Engineer: The site on this Vibrionaceae lipoprotein is largely loops, mixing charged and polar side chains with aromatic rings. How does a nanobody grip a surface where so many groups could pair with water instead?

The target sequence is: MKKLWVSLLALSLAACVASTEQLAEQGDWYQIGYQDGLSGHTQRSFNNLASLGSANQGEYEQGYLVGVEEYCNADFAYQMGLSGQYYEGVCEGTAQAQKFRMEWQRGWNEYNQ

The starting nanobody is: QVQLVESGGGLVQAGGSLRLSCAASRYISSFFTVAWFRRAPGKEREFVAAIRWSDGSTYYADSVKGRFTISRDHAKNTVSLQMNSLRPEDTAVYYCAIAVFAENVLVESEYVYWGQGTRVTVSA

Predicted structure:
């Protein structure tokens, strides 16, 4: 009973990592956008979104902006650079843009030493 | 994370033309530079052409200047390389690449996202 439950939980945890394709099947365009923004990626092209399904661009964009706002915390930028996470410039145009870019570059330079 | 897919490669006789295309899975930001590099058999990969997304400024290797034209299409989110007056020396695998905040667009190490390449063969 306990071992079966733990095994089902382990499989559930693996299955709970929803792919972009799974989120698109569920129609959760907000969550796709949020994950993209939180990961610091530029928005998906129209063609890329259309390939996933009947995309709701408005919900995607809303989620994306929230994800970017959370990503663009300059307090974490040094560690992002140091860990080898490339900065795609998504924070440019925000209030933290200069600090984020400078701190990221400092970490990135150490990553590449 | 940015996926780049090149197309338009193939076999062509010397003096002919080909048009390469590069499609990106994510919108190309104004801070990006998109470039074509090529690798001939037994040689190091070399710069061919680049375009800055913000203002459309173009850069060309001396060996292709006047024969190749790089262009961008904002609506399609693509970059193209029109290759005219092809020579056997142009035979290579052509790669599309993206740099963010590139200071020197000619330098390969500034580019972080790369396509798999498309083969161009120019027969005599």

Analyst: It has to replace that water with partners of suitable shape and chemistry. Every structure and change in binding here is computed, not measured. Numbering runs sequentially along each chain rather than by an antibody scheme.

Engineer: Take Arg26Lys, in the binder's CDR1. What does the arginine touch, and what follows?

Analyst: It forms a salt bridge with target Asp36, hydrogen-bonds to the target's Thr42 backbone and lies along target His41 through Arg44, despite the latter's like charge. The predicted effect is strongly negative, and the mutant has no reliable placement. Lysine keeps the charge, so arginine's flat, hydrogen-bonding guanidinium group probably matters.

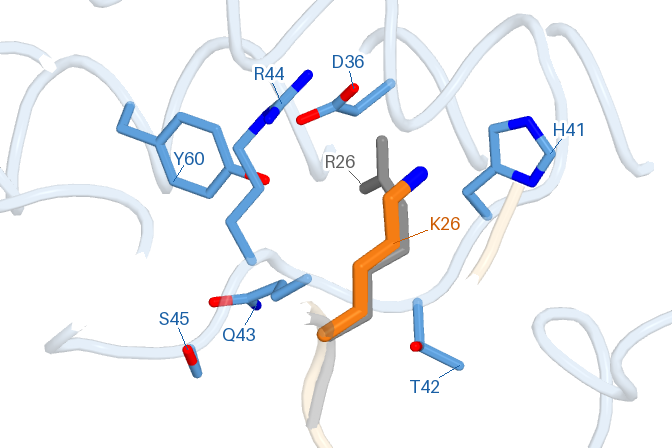
Arg26Lys overlaid on the incumbent's pose, with the old side chain gray, the new one orange and target residues, including Asp36 and Thr42, blue. Throughout, dashed lines are the polar contacts of just the one model drawn; some don't hold up in repeat predictions, and the text doesn't count them.

Engineer: And Tyr27Gln, next door?

Analyst: The tyrosine rests against target Gln43, Arg44 and Ser45 and hydrogen-bonds to the backbone of target Phe46, while its own backbone bonds to target Thr42 and Gln43. The mutation is computed to be unfavorable. The pose becomes uncertain, so lost ring contacts are only a possible cause.

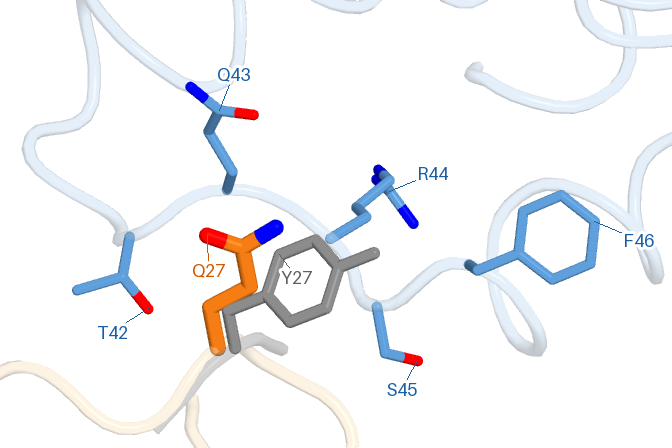
Tyr27Gln beside target residues Thr42 through Phe46.

Engineer: What about Tyr27Glu, replacing the same ring?

Analyst: The predicted effect is about neutral, and the incumbent stays. Glutamate keeps both backbone bonds and the packing against target Gln43. The ring thus seems replaceable, though the contacts don't explain why glutamate outdoes glutamine.

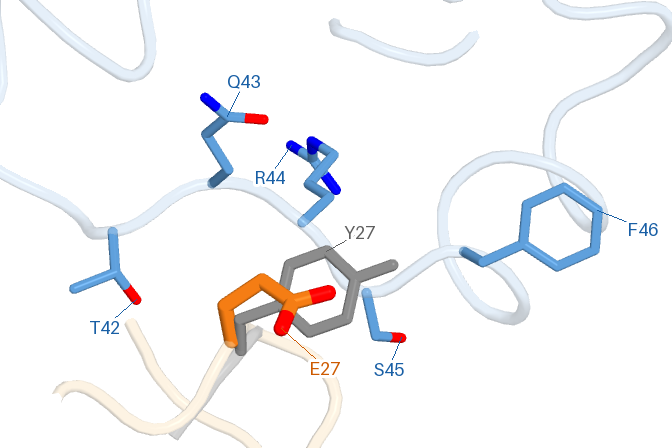
Tyr27Glu beside target residues Thr42 through Phe46.

Engineer: Arg26Glu changes the partner of target Asp36. How does it fare?

Analyst: It is computed to be highly unfavorable, with no dependable pose. Reversing the charge likely turns a salt bridge into repulsion.

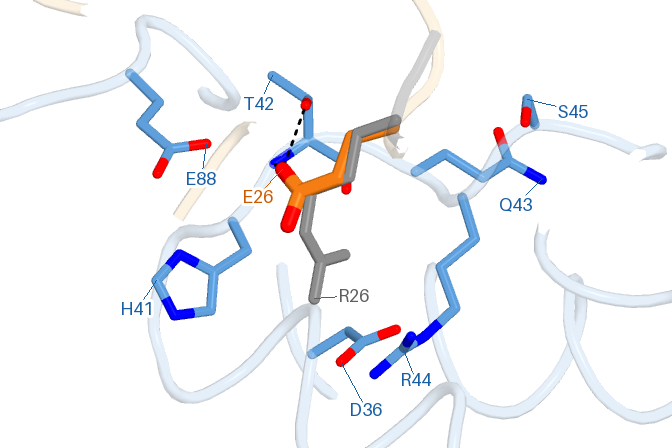
Arg26Glu with target Asp36, Thr42 and Arg44.

Engineer: And Arg26Pro, at that same salt bridge?

Analyst: The predicted effect is large and negative, and no clear binding mode emerges. Proline cannot supply arginine's charge or hydrogen bonds, and may also distort the loop.

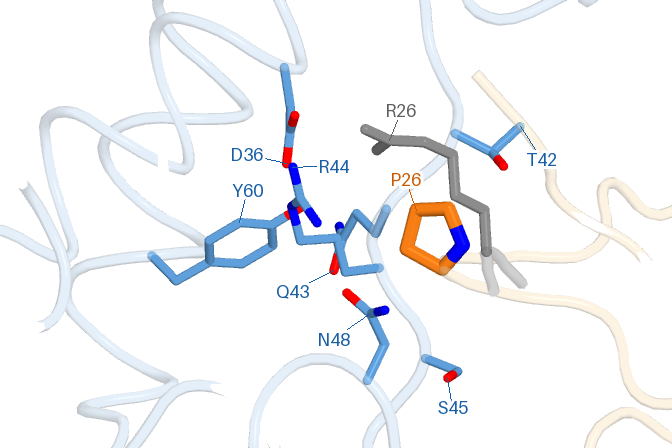
Arg26Pro overlaid on the incumbent's pose, with target Asp36 and Arg44.

Engineer: What does Ile28Thr do, further along CDR1?

Analyst: The isoleucine has no consistent contact with the target. The mutation is computed to be unfavorable, leaving the placement unsettled. Contacts don't explain this; perhaps isoleucine supports the loop's shape.

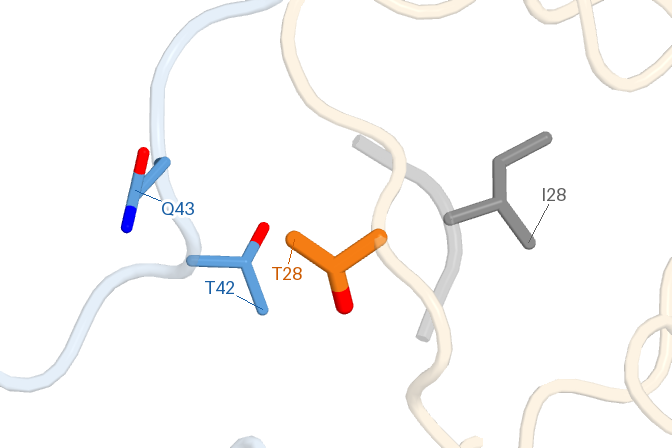
Ile28Thr overlaid on the incumbent's pose, with target Thr42 and Gln43.

Engineer: How about Tyr27Asp, for the ring lying along target Gln43 to Ser45?

Analyst: Here the predicted effect is strongly negative, without a trustworthy pose. Since glutamate is tolerated, aspartate's shorter reach or backbone preferences are likelier causes than its charge.

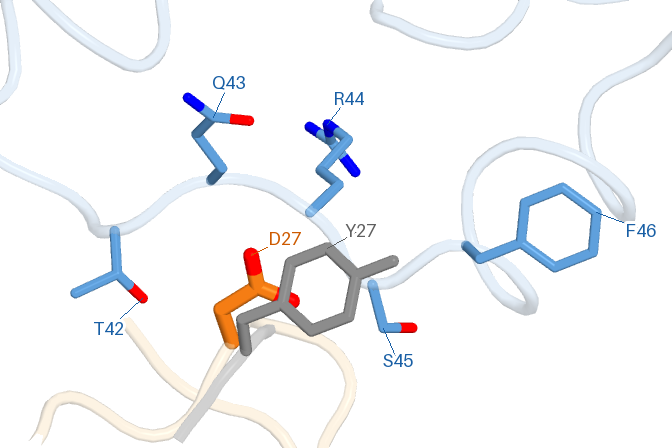
Tyr27Asp beside target residues Thr42 through Phe46.

Engineer: In CDR3, what happens with Phe101Ser?

Analyst: The binder's phenylalanine nestles against target Tyr87, Gly89, Glu92 and Arg101. Serine is computed to be very unfavorable, and the mutant cannot be placed with confidence. A small polar group presumably leaves that broad patch uncovered.

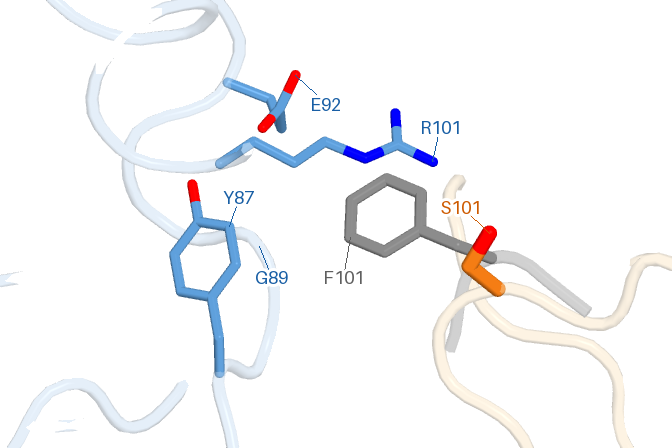
Phe101Ser overlaid on the incumbent's pose, with target Tyr87, Gly89, Glu92 and Arg101.

Engineer: And Ser29Tyr, in CDR1?

Analyst: The serine just grazes target Thr42. The predicted effect is sharply negative, with no settled pose. There may be too little room for a ring.

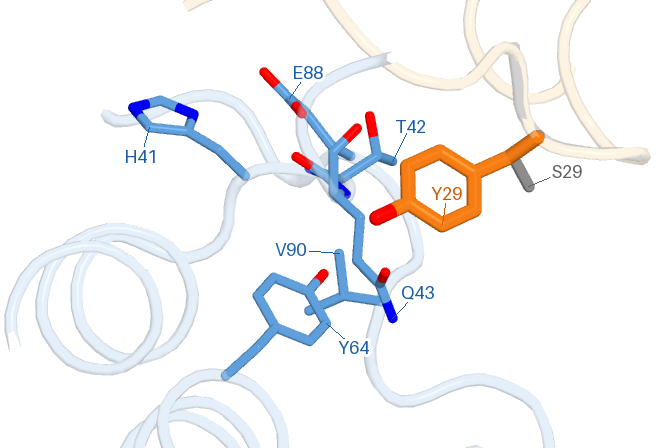
Ser29Tyr overlaid on the incumbent's pose, with target His41, Thr42 and Gln43.

Engineer: What about Phe32Tyr, also in CDR1?

Analyst: The phenylalanine sits against target Thr42 and Glu88. The predicted effect is strongly positive, and this mutant becomes the incumbent. Tyrosine still leans on target Glu88 and adds a hydrogen bond to its backbone. The new hydroxyl probably anchors a ring that was already well placed.

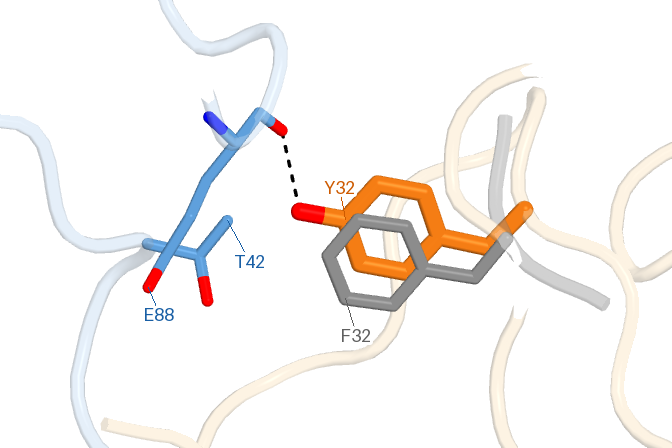
Phe32Tyr with target Thr42 and Glu88.

Engineer: Tyr32His replaces that ring and hydroxyl at target Glu88. What results?

Analyst: It is computed to be unfavorable. Histidine only brushes target Thr42 and Glu88. Binder Tyr27 loses its backbone bond to target Thr42, although binder Ser25 gains contact with target Asn48. The smaller ring likely falls short of tyrosine's reach.

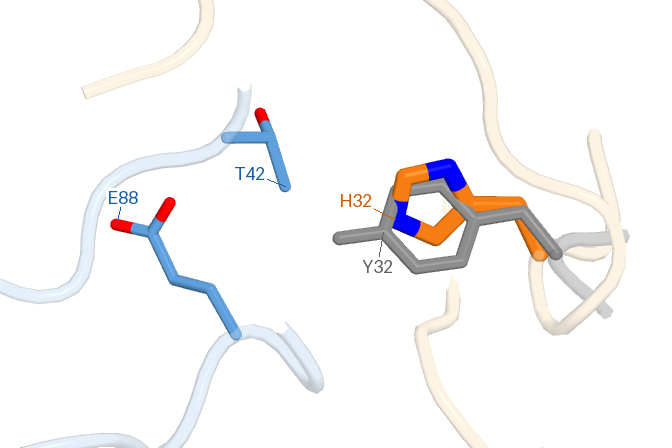
Tyr32His with target Thr42 and Glu88.

Engineer: And Tyr27Asn, where the tyrosine spans target Thr42 to Phe46?

Analyst: The predicted effect is large and negative. The backbone bonds to target Thr42 and Gln43 persist, and binder Gln1 gains one to target His41, but the side-chain contacts vanish. Like aspartate, asparagine may be too short to pack here.

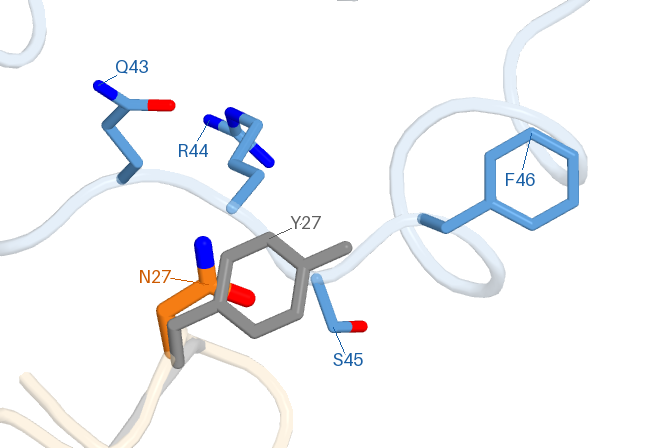
Tyr27Asn beside target residues Gln43 through Phe46.

Engineer: What of Tyr32Arg, where the tyrosine bonds to the backbone of target Glu88?

Analyst: That is computed to be highly unfavorable, and the pose is unresolved. A possible attraction to the glutamate apparently cannot replace a fitted ring and hydroxyl.

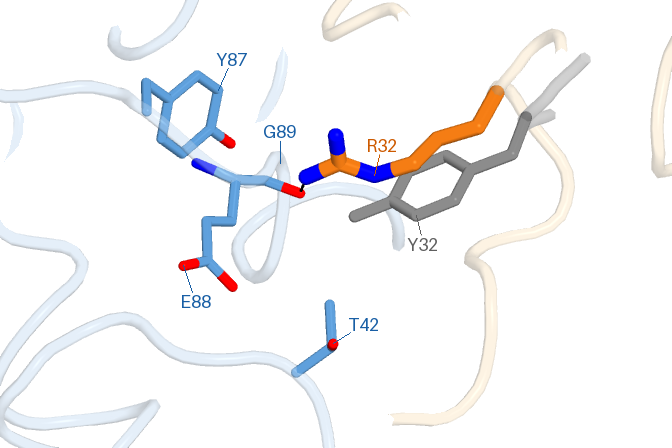
Tyr32Arg with target Thr42, Tyr87, Glu88 and Gly89.

Engineer: How does Tyr27Val fare, in place of the ring along target Gln43 to Ser45?

Analyst: Its predicted effect is negative. Valine keeps both backbone bonds but packs only against target Gln43, while binder Ser25 gains a backbone bond to target Asn48. Glutamate makes the same contacts at this position without a penalty, so they don't explain the difference.

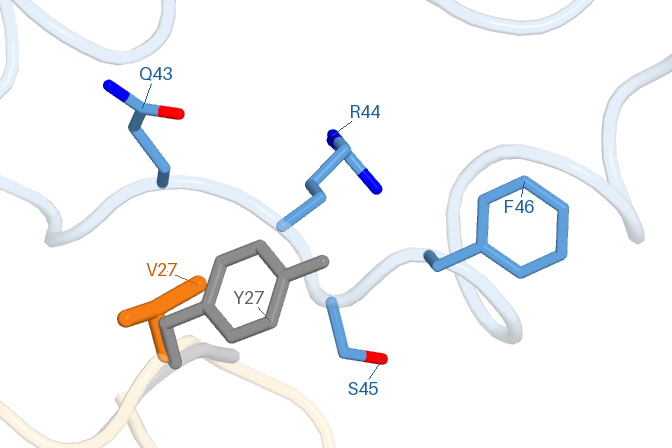
Tyr27Val beside target residues Gln43 through Phe46.

Engineer: And Val112His, in CDR3?

Analyst: The valine touches target Tyr86. The mutation is computed to be favorable and joins Phe32Tyr in the incumbent. Histidine keeps that contact, binder Tyr113 regains its packing against the same ring, and the backbone of binder Gln1 bonds to target His41. A flat imidazole may suit the tyrosine better, though the gain could be partly indirect.

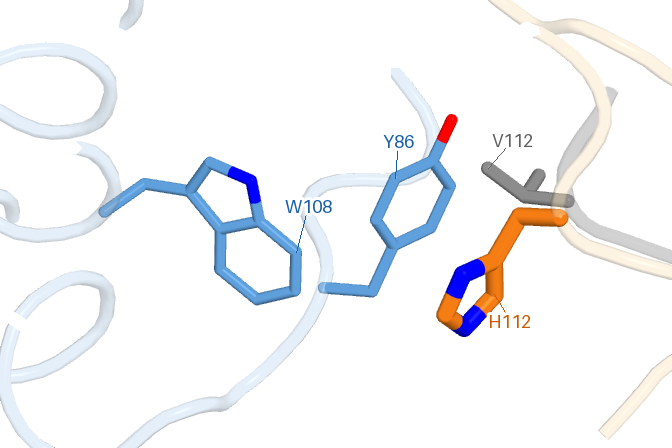
Val112His with target Tyr86 and Trp108.

Engineer: What does Val100Asp do, in the same loop?

Analyst: This valine lies against target Tyr86 and Glu88. The predicted effect is strongly negative, with no reliable arrangement. Aspartate probably sacrifices nonpolar packing and repels the glutamate.

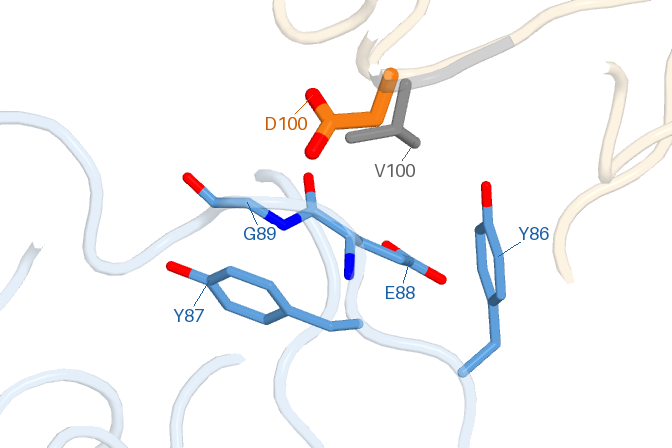
Val100Asp overlaid on the incumbent's pose, with target Tyr86 and Glu88.

Engineer: And His112Asp, at the contact with target Tyr86?

Analyst: It is computed to be very unfavorable, and the placement is doubtful. A carboxylate is costly to strip of water and likely a poor partner for an aromatic face.

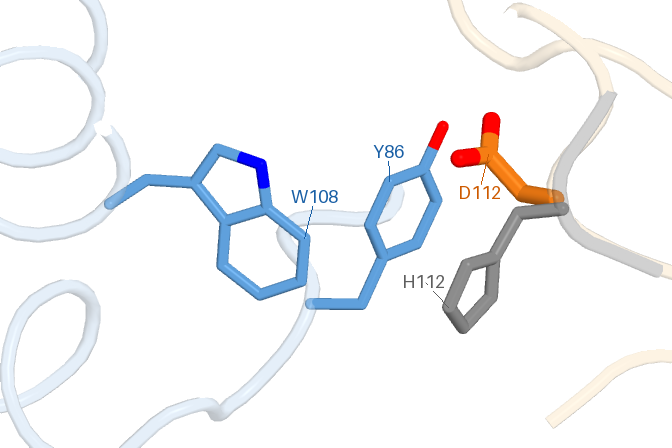
His112Asp overlaid on the incumbent's pose, with target Tyr86 and Trp108.

Engineer: Phe101Gln replaces the ring touching target Tyr87, Gly89, Glu92 and Arg101. What follows?

Analyst: The predicted effect is large and negative. Glutamine merely skims target Glu92 and Arg101. Together with serine, this suggests the patch needs a broad nonpolar surface.

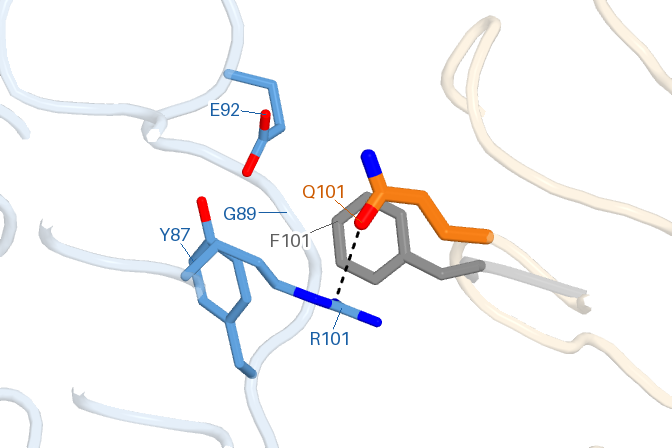
Phe101Gln with target Tyr87, Gly89, Glu92 and Arg101.

Engineer: Which design comes out best overall?

Analyst: Phe32Tyr + Val112His, whose predicted binding is far better than the start's, with moderate confidence in the modelled interface.

Its sequence is: QVQLVESGGGLVQAGGSLRLSCAASRYISSFYTVAWFRRAPGKEREFVAAIRWSDGSTYYADSVKGRFTISRDHAKNTVSLQMNSLRPEDTAVYYCAIAVFAENVLVESEYHYWGQGTRVTVSA

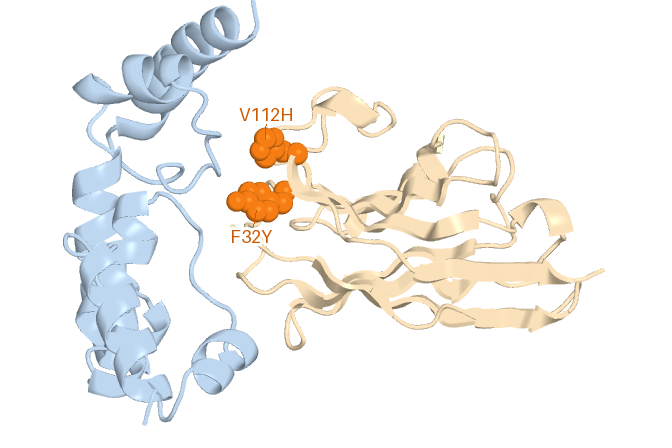
The whole final complex, with the target pale blue, the binder pale orange and binder Tyr32 and His112 as orange spheres.

Engineer: So what does this target want from a binder?

Analyst: In CDR1, the predictions favor Arg26 paired with target Asp36, and Tyr32 reaching the backbone of target Glu88. Binder position 27 bonds through its backbone, yet its side chain matters, with tyrosine or glutamate preferred. In CDR3, they favor nonpolar Val100 and aromatic Phe101 along the target loop from Tyr86 to Glu92, and His112 against target Tyr86. Binder Ser25, Phe31 and Tyr113 also make modelled contacts, but their alternatives are untested.

The predictions argue against replacing binder Arg26, even with lysine, and against histidine or arginine at 32, aspartate at 27, 100 or 112, amides or valine at 27, and polar substitutes for Phe101. They also favor keeping binder Ile28 and the small Ser29, although these have little or no contact with the target.